Student: What chemical problem does this site pose? The target is a dinitrogenase iron-molybdenum cofactor biosynthesis domain-containing protein from Prolixibacteraceae.

Tutor: It offers a strand with backbone groups available for hydrogen bonding, and greasy side chains interspersed with lysines and histidines. A binder has to cover the grease without leaving polar groups buried and unpaired. Every structure and binding effect here is computed, not measured.

Student: The target sequence is: MNITFALALNNNGIFEKKHFGDTDKFAIYTYENQELSFKEELKNTFKTMDEVQEHGSKKKGSAIISFLKEKGVSVLVSKQFGRNIKMVNQHFVPVIIAENDHNIAVEVLQKHMNWFKDELQNRKENYMLFHIKNGILKMHVKKD

The starting minibinder is: MGEIYTFKSEEEFIDFLSDVAGEPAYLQQEGNRYTLTMQSGSRVFLEEIAELEFRLLKVIRRKRR

Structure prediction before any mutation:
């Protein structure tokens, strides 16, 4: 089973502290042959849409989701998702990660790979939210 | 009565639960009651008695399989 991860990073290569929509870039990693490896880096050309009013924020989230889906992303890793979490979890397995360094985060993601495999096998939408710090905690995304 | 834990934010509470579990776990909420179920089958039951203030109700430890 091949799984594609998008890591929401700033230009310094660490996780963006703001919402995933404000990130500078997405580092794309693919899990295949039991190994999670770097594939490419995609600039977040939608970041500047933040200058538009409240309606633009919803459009920005939707545009990023469509872009990442086209790239085959199944798991989205960020410091936070903001109000768009209910939209994100319809398309991706959302992962909130405490680690700032994405190289260490890749090791952590690989350690817990079976959880992401199981989630993707058991659901096609309404994915559970995963929090990773010292362990992994999964939970339903609060409705409404 | 069980131990009482107080947190500054929901994030701090979630971090605490992740540390307490020490293994993959599933958090469920029903009203003011929270159930943390570990992959091993162990469970921790909590009751929010005030905003971000939780009482430990019960701990169930499962034998290793």
């Amino acid at each position: 089973m091949n799984i594609t991860f998008a890591l929401a990073l700033n230009n310094n290569g660490i996780f963006e502290k703001k919402h995933f929509g404000d990130t500078d870039k997405f580092a794309i990693y693919t899990y295949e042959n039991q190994e999670l490896s770097f594939k490419e880096e995609l600039k977040n050309t939608f970041k500047t849409m933040d200058e538009v009013q409240e309606h633009g924020s919803k459009k920005k989230g939707s545009a990023i989701i469509s872009f990442l889906k086209e790239k085959g992303v199944s798991v989205l890793v960020s410091k936070q998702f903001g109000r768009n979490i209910k939209m994100v979890n319809q398309h991706f397995v959302p992962v909130i990660i405490a680690e700032n360094d994405h190289n260490i985060a890749v090791e952590v993601l690989q350690k817990h790979m079976n959880w992401f495999k199981d989630e993707l096998q058991n659901r096609k939408e309404n994915y559970m939210l995963f929090h990773i710090k010292n362990g992994i905690l999964k939970m339903h995304v609060k409705k409404d | 009565m069980g131990e009482i834990y107080t947190f500054k934010s929901e994030e701090e509470f979630i971090d605490f639960l992740s540390d307490v579990a020490g293994e993959p776990a599933y958090l469920q909420q029903e009203g003011n009651r929270y159930t943390l179920t570990m992959q091993s089958g162990s469970r921790v039951f909590l009751e929010e008695i005030a905003e971000l203030e939780f009482r430990l109700l019960k701990v169930i430890r499962r034998k290793r399989r």

How do they meet?

Tutor: The binder has 65 residues, so every number above 100 belongs to the target. Binder Ala25 and Leu27, on strand 2, pair with the target backbone at Ile136 and Lys138. The binder's first helix lies alongside, with Ile14 against His131, Leu137 and Met139. The start is our initial running best.

Student: What happens with glycine in place of Asp19, aspartate in place of Glu23 and histidine in place of Gln39?

Tutor: Predicted affinity falls, and no reliable pose emerges. Helix residue Asp19 hydrogen-bonds to Asn134 in the start, while loop residues Glu23 and Gln39 only graze Ile136 and Trp115. Glycine cannot keep that side-chain bond and may loosen the helix, but the mutations aren't separated.

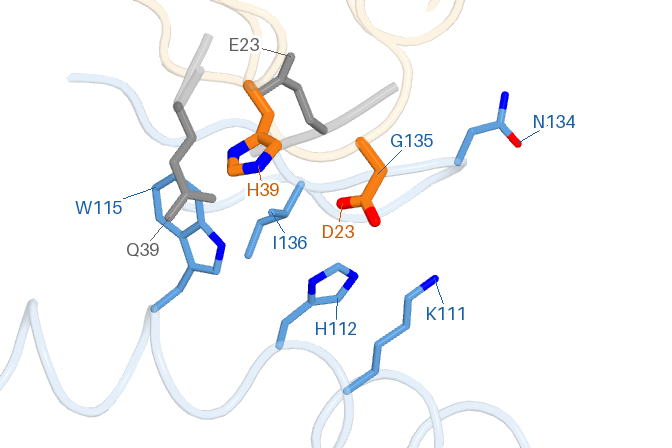
Aspartate in place of Glu23 and histidine in place of Gln39 near Trp115 and Ile136, with old side chains gray, new ones orange and target residues blue. Here and below, any dashes link polar atoms that lie close in one sampled model; the text goes by what most predictions agree on, which may be fewer bonds.

Student: And tryptophan in place of Tyr26, with glutamate in place of Thr37?

Tutor: This mutant is predicted to bind more tightly and becomes the running best. Tryptophan keeps tyrosine's packing on Met128 and Lys138 but loses Met139 and His140, hydrogen bond included. Position 37, on strand 3, has no lasting target contact either way. The contacts don't explain the gain.

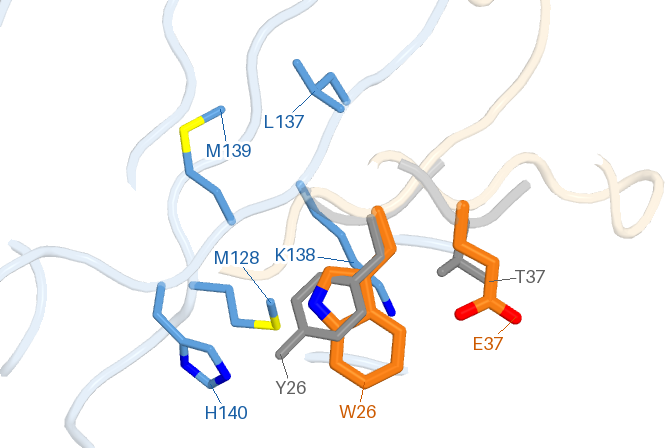
Tryptophan in place of Tyr26 and glutamate in place of Thr37, with Met128, Lys138 and His140.

Student: What about tyrosine in place of Glu10 and glutamine in place of Asp15, both on the helix?

Tutor: Predicted affinity drops, leaving the pose uncertain. In the running best, Glu10 brushes Lys142 and Asp15 rests against Lys133. Removing negative charges near lysines may be the cost.

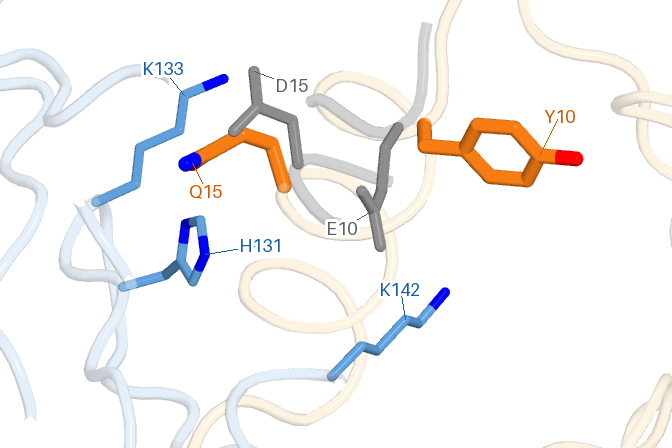
Tyrosine in place of Glu10 and glutamine in place of Asp15, with Lys133 and Lys142.

Student: Suppose we put valine in place of Ile14, glutamate in place of Gln29 and glycine in place of Ala50.

Tutor: Predicted affinity is about unchanged, so the running best stays. The shorter valine keeps His131 but no longer reaches Leu137 or Met139. On strand 2, Gln29's hydrogen bond to Lys142 dwindles to a passing touch, and position 50, on strand 4, makes no steady contact. Why these losses are tolerated is unclear.

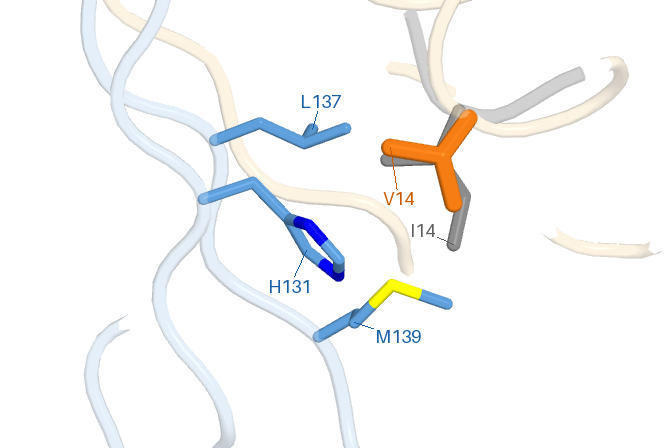
Valine in place of Ile14, with His131, Leu137 and Met139.

Student: How about lysine in place of Trp26 and tyrosine in place of Leu27?

Tutor: The mutant is predicted to bind far more weakly, with no dependable pose. Trp26 covers Met128 and Lys138 in the running best, and Leu27 pairs with the Lys138 backbone. Lysine may be repelled by Lys138, and tyrosine may crowd the strand pairing.

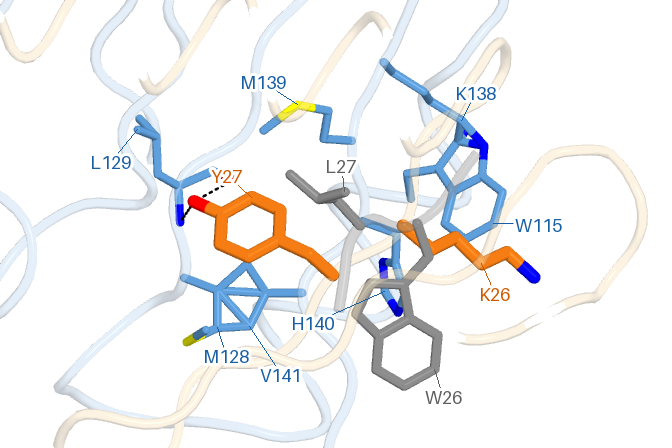
Lysine in place of Trp26 and tyrosine in place of Leu27, with Met128, Lys138 and Met139.

Student: What does arginine in place of Glu10 do alone?

Tutor: It lowers predicted affinity, and the pose becomes doubtful. Glu10 has only a light contact with Lys142, but charge acts at a distance, so losing an acid near this lysine-rich surface plausibly hurts.

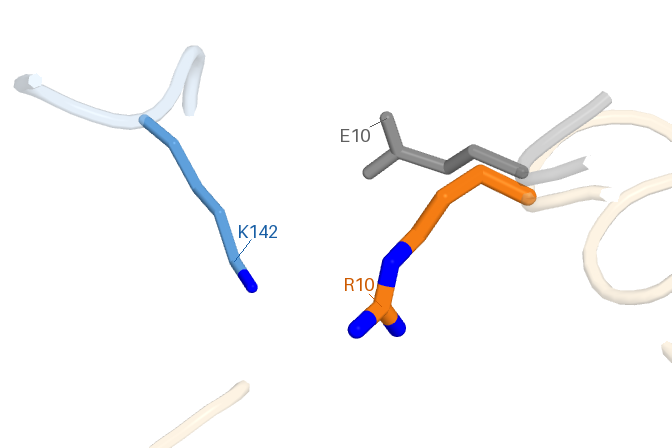
Arginine in place of Glu10, with Lys142.

Student: And leucine in place of Ser18, on the helix?

Tutor: Predicted affinity rises sharply, making this the running best. Serine only skims Asn134, Gly135 and Leu137, whereas leucine packs against Lys133, Gly135, Ile136 and Leu137. It probably fills a hollow beside the target's loop and shields greasy surface from water.

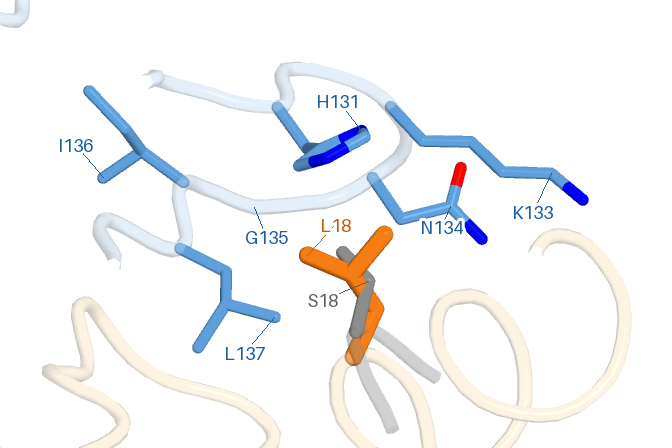
Leucine in place of Ser18, with Lys133, Gly135, Ile136 and Leu137.

Student: What about leucine in place of Ile14?

Tutor: That mutant is predicted to bind much more weakly. Leucine keeps His131 but loses Leu137 and Met139, although binder Leu27 picks up Leu137. Valine lost the same contacts in a mutant with little predicted change, so shape may be the issue: isoleucine and valine branch next to the backbone, and leucine branches farther out.

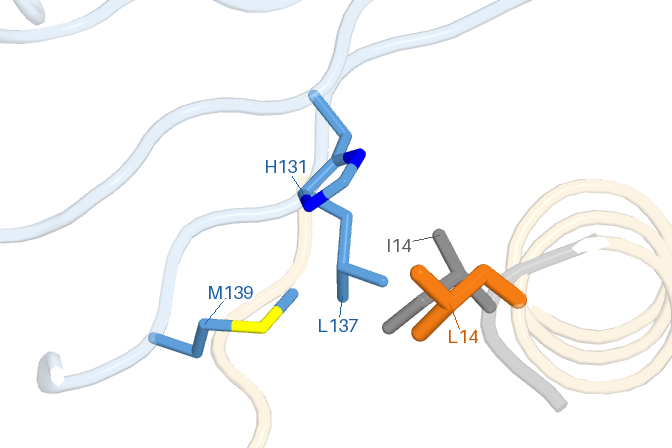
Leucine in place of Ile14, with His131, Leu137 and Met139.

Student: In the binder's loop, what of methionine in place of Glu23 and leucine in place of Pro24?

Tutor: Predicted affinity falls, and the binder shifts. Methionine loses the faint Ile136 contact, and leucine gives up proline's seat on Trp115 and Ile136, merely brushing Gly135 and Leu137. Leu27 now bonds to the Ile136 backbone, Phe13 meets Met139 and Trp26 meets Trp115. But the Asp15 salt bridge to Lys133 goes, as do Ile14's contact with Leu137 and Leu18's with Gly135. The loop may help align the strands.

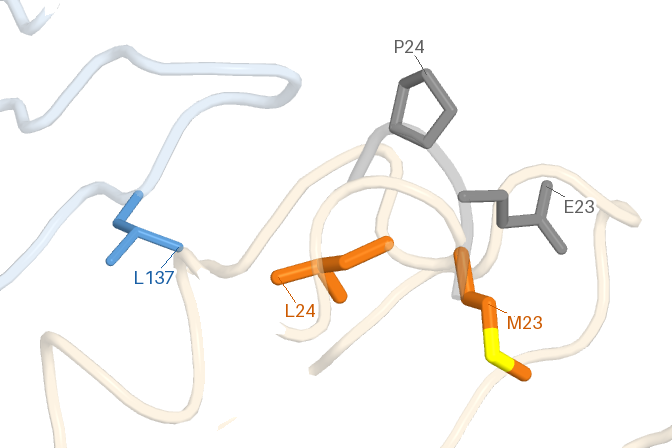
Methionine in place of Glu23 and leucine in place of Pro24 near Leu137, with the old binder laid onto the new pose.

Student: What follows from phenylalanine in place of Leu18, aspartate in place of Pro24 and tyrosine in place of Trp26?

Tutor: Predicted affinity rises, and all three carry forward in the running best. The phenylalanine ring keeps leucine's contacts and adds His131 and Ile132. Aspartate stays against Trp115 and Ile136 while adding a hydrogen bond to the Ile136 backbone. Tyrosine covers Met128 and Lys138 as tryptophan did. This mutant alone can't apportion the credit.

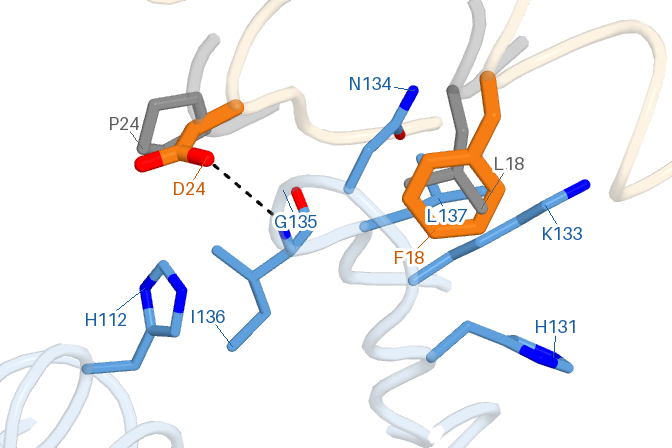
Phenylalanine in place of Leu18 and aspartate in place of Pro24, with His131, Lys133, Ile136 and Leu137.

Student: And leucine in place of Phe18, with asparagine in place of Tyr34?

Tutor: It is predicted to bind more weakly. Leucine now holds only Lys133 and Leu137, and position 34, on strand 3, loses its slight touch on Lys142. New hydrogen bonds from Asp24 to Trp115 and Tyr26 to His140 apparently don't compensate.

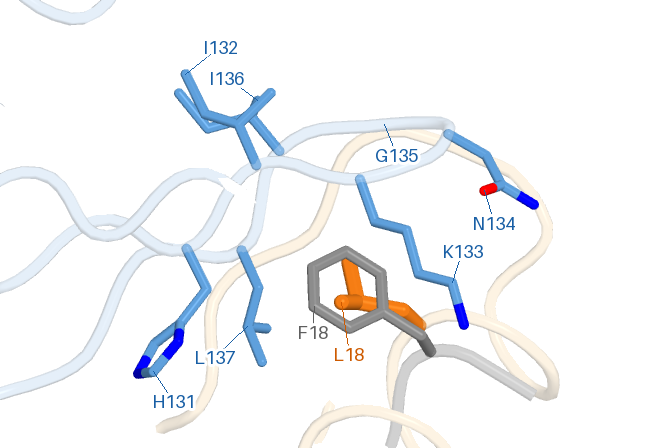
Leucine in place of Phe18, with His131, Ile132, Lys133 and Leu137.

Student: What if leucine in place of Phe18 comes with glutamate in place of Asp15?

Tutor: Predicted affinity declines. Glutamate keeps the Lys133 salt bridge and packs against that lysine, and Asp19 adds a bridge to it. Leucine again covers only Lys133 and Leu137. Both mutants lack the ring, which suggests it matters, though neither isolates it.

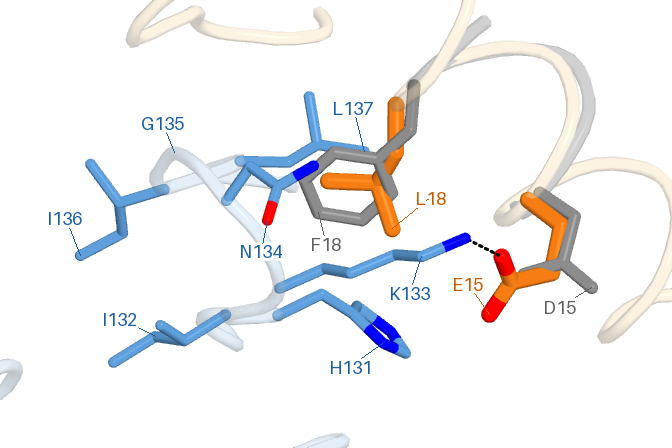
Leucine in place of Phe18 and glutamate in place of Asp15, with His131, Lys133 and Leu137.

Student: How do glutamine in place of Asp15, isoleucine in place of Leu27 and asparagine in place of Gln29 fare?

Tutor: Predicted affinity falls steeply. The Lys133 salt bridge becomes a hydrogen bond from a neutral side chain, a plausible cost. Isoleucine keeps the Lys138 backbone pairing and Met139 packing, while asparagine loses a marginal contact with His140. Phe18 also slips off Ile132, and Tyr26 off Met128.

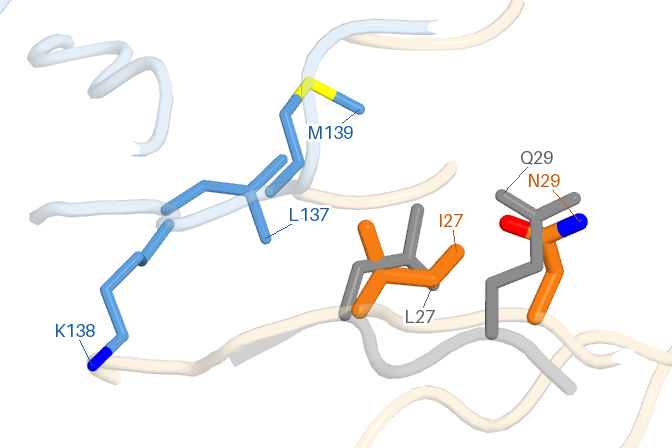
Isoleucine in place of Leu27 and asparagine in place of Gln29, with Leu137, Lys138 and Met139.

Student: What about valine in place of Ile14, asparagine in place of Phe18 and lysine in place of Glu53?

Tutor: Weaker binding is predicted. Valine keeps His131 and Met139 but loses Leu137, and the small, polar asparagine retains only Lys133 and Leu137. Position 53, on strand 5, has no steady contact. Asp24 gains hydrogen bonds to His112 and Trp115, but the lost nonpolar cover probably outweighs them.

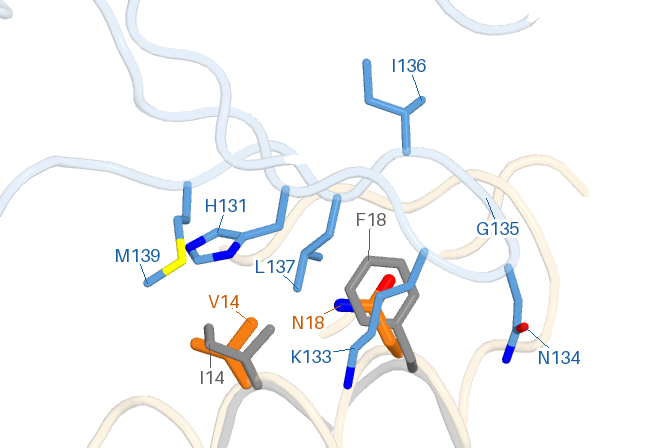
Valine in place of Ile14 and asparagine in place of Phe18, with His131, Lys133, Leu137 and Met139.

Student: And proline in place of Glu10, leucine in place of Ile14 and phenylalanine in place of Tyr34?

Tutor: Predicted affinity goes down. Leucine again reaches only His131, and Phe18 loses Ile132. Positions 10 and 34 give up light contacts with Met139 and Lys142 respectively. Proline could disturb the helix, though leucine is already suspect from its solo mutant.

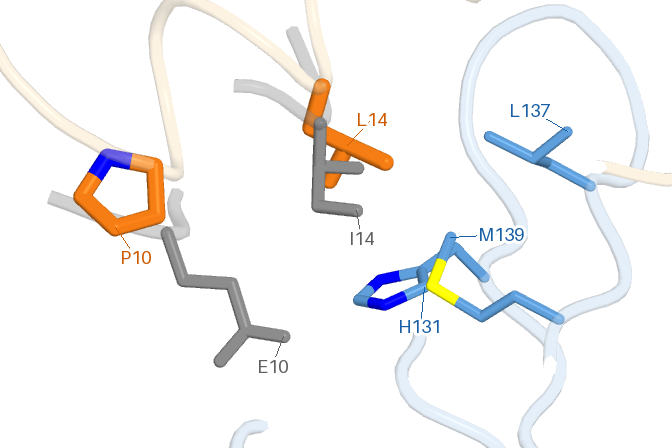
Proline in place of Glu10 and leucine in place of Ile14, with His131, Leu137 and Met139.

Student: Suppose leucine in place of Ile14 joins threonine in place of Asp15 and phenylalanine in place of Leu27.

Tutor: This mutant is predicted to bind far more weakly. Phenylalanine keeps the Lys138 pairing and Met139, and adds Leu137. However, leucine lets go of Leu137 and Met139, and threonine offers Lys133 only a hydrogen bond. The helix losses may dominate.

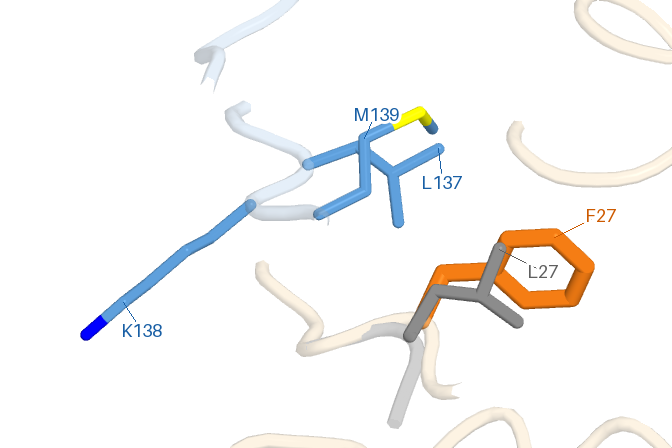
Phenylalanine in place of Leu27, with Leu137, Lys138 and Met139.

Student: What of lysine in place of Glu10, serine in place of Asp15 and leucine in place of Ala25?

Tutor: There is a large fall in predicted affinity. Leucine preserves the backbone bonds to Ile136 and Lys138 and gains packing on Leu137. Lysine loses the slight Met139 contact, and serine reduces the Lys133 salt bridge to a hydrogen bond. A more positive helix probably suits this surface poorly, though crowding at position 25 is also possible.

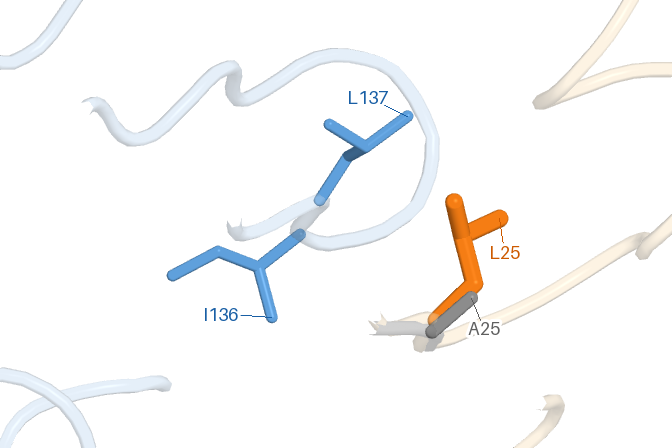
Leucine in place of Ala25, with Ile136 and Leu137.

Student: Which design is best overall?

Tutor: The one with phenylalanine in place of Ser18, aspartate in place of Pro24 and glutamate in place of Thr37. It is predicted to bind far more tightly than the start, with a confidently modelled interface: MGEIYTFKSEEEFIDFLFDVAGEDAYLQQEGNRYTLEMQSGSRVFLEEIAELEFRLLKVIRRKRR

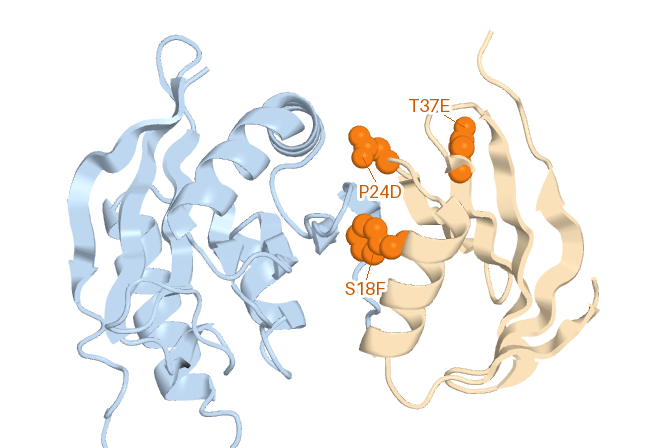
The whole final complex, with the target pale blue, the binder pale orange and side chains that differ from the start as orange spheres.

Student: So what does this target want from a binder?

Tutor: The predictions favor a strand that pairs with the Ile136 and Lys138 backbone through Ala25 and Leu27, with Leu27 on Met139 and an aromatic residue at 26 over Met128 and Lys138. Asp24 suits the preceding loop, against Trp115 and Ile136.

On the helix, they favor a large hydrophobic residue at 18, with phenylalanine covering the most, from His131 to Leu137. Ile14 spans His131, Leu137 and Met139, and Leu17 adds packing on Leu137. Acids meet the lysines: Asp15 with Lys133, and Glu48 with Lys142.

They argue against leucine at 14, a small polar residue at 18 and positive charge at 10. Neutral residues at 15 and replacements for Leu27 also look unpromising, though those appear only alongside other mutations.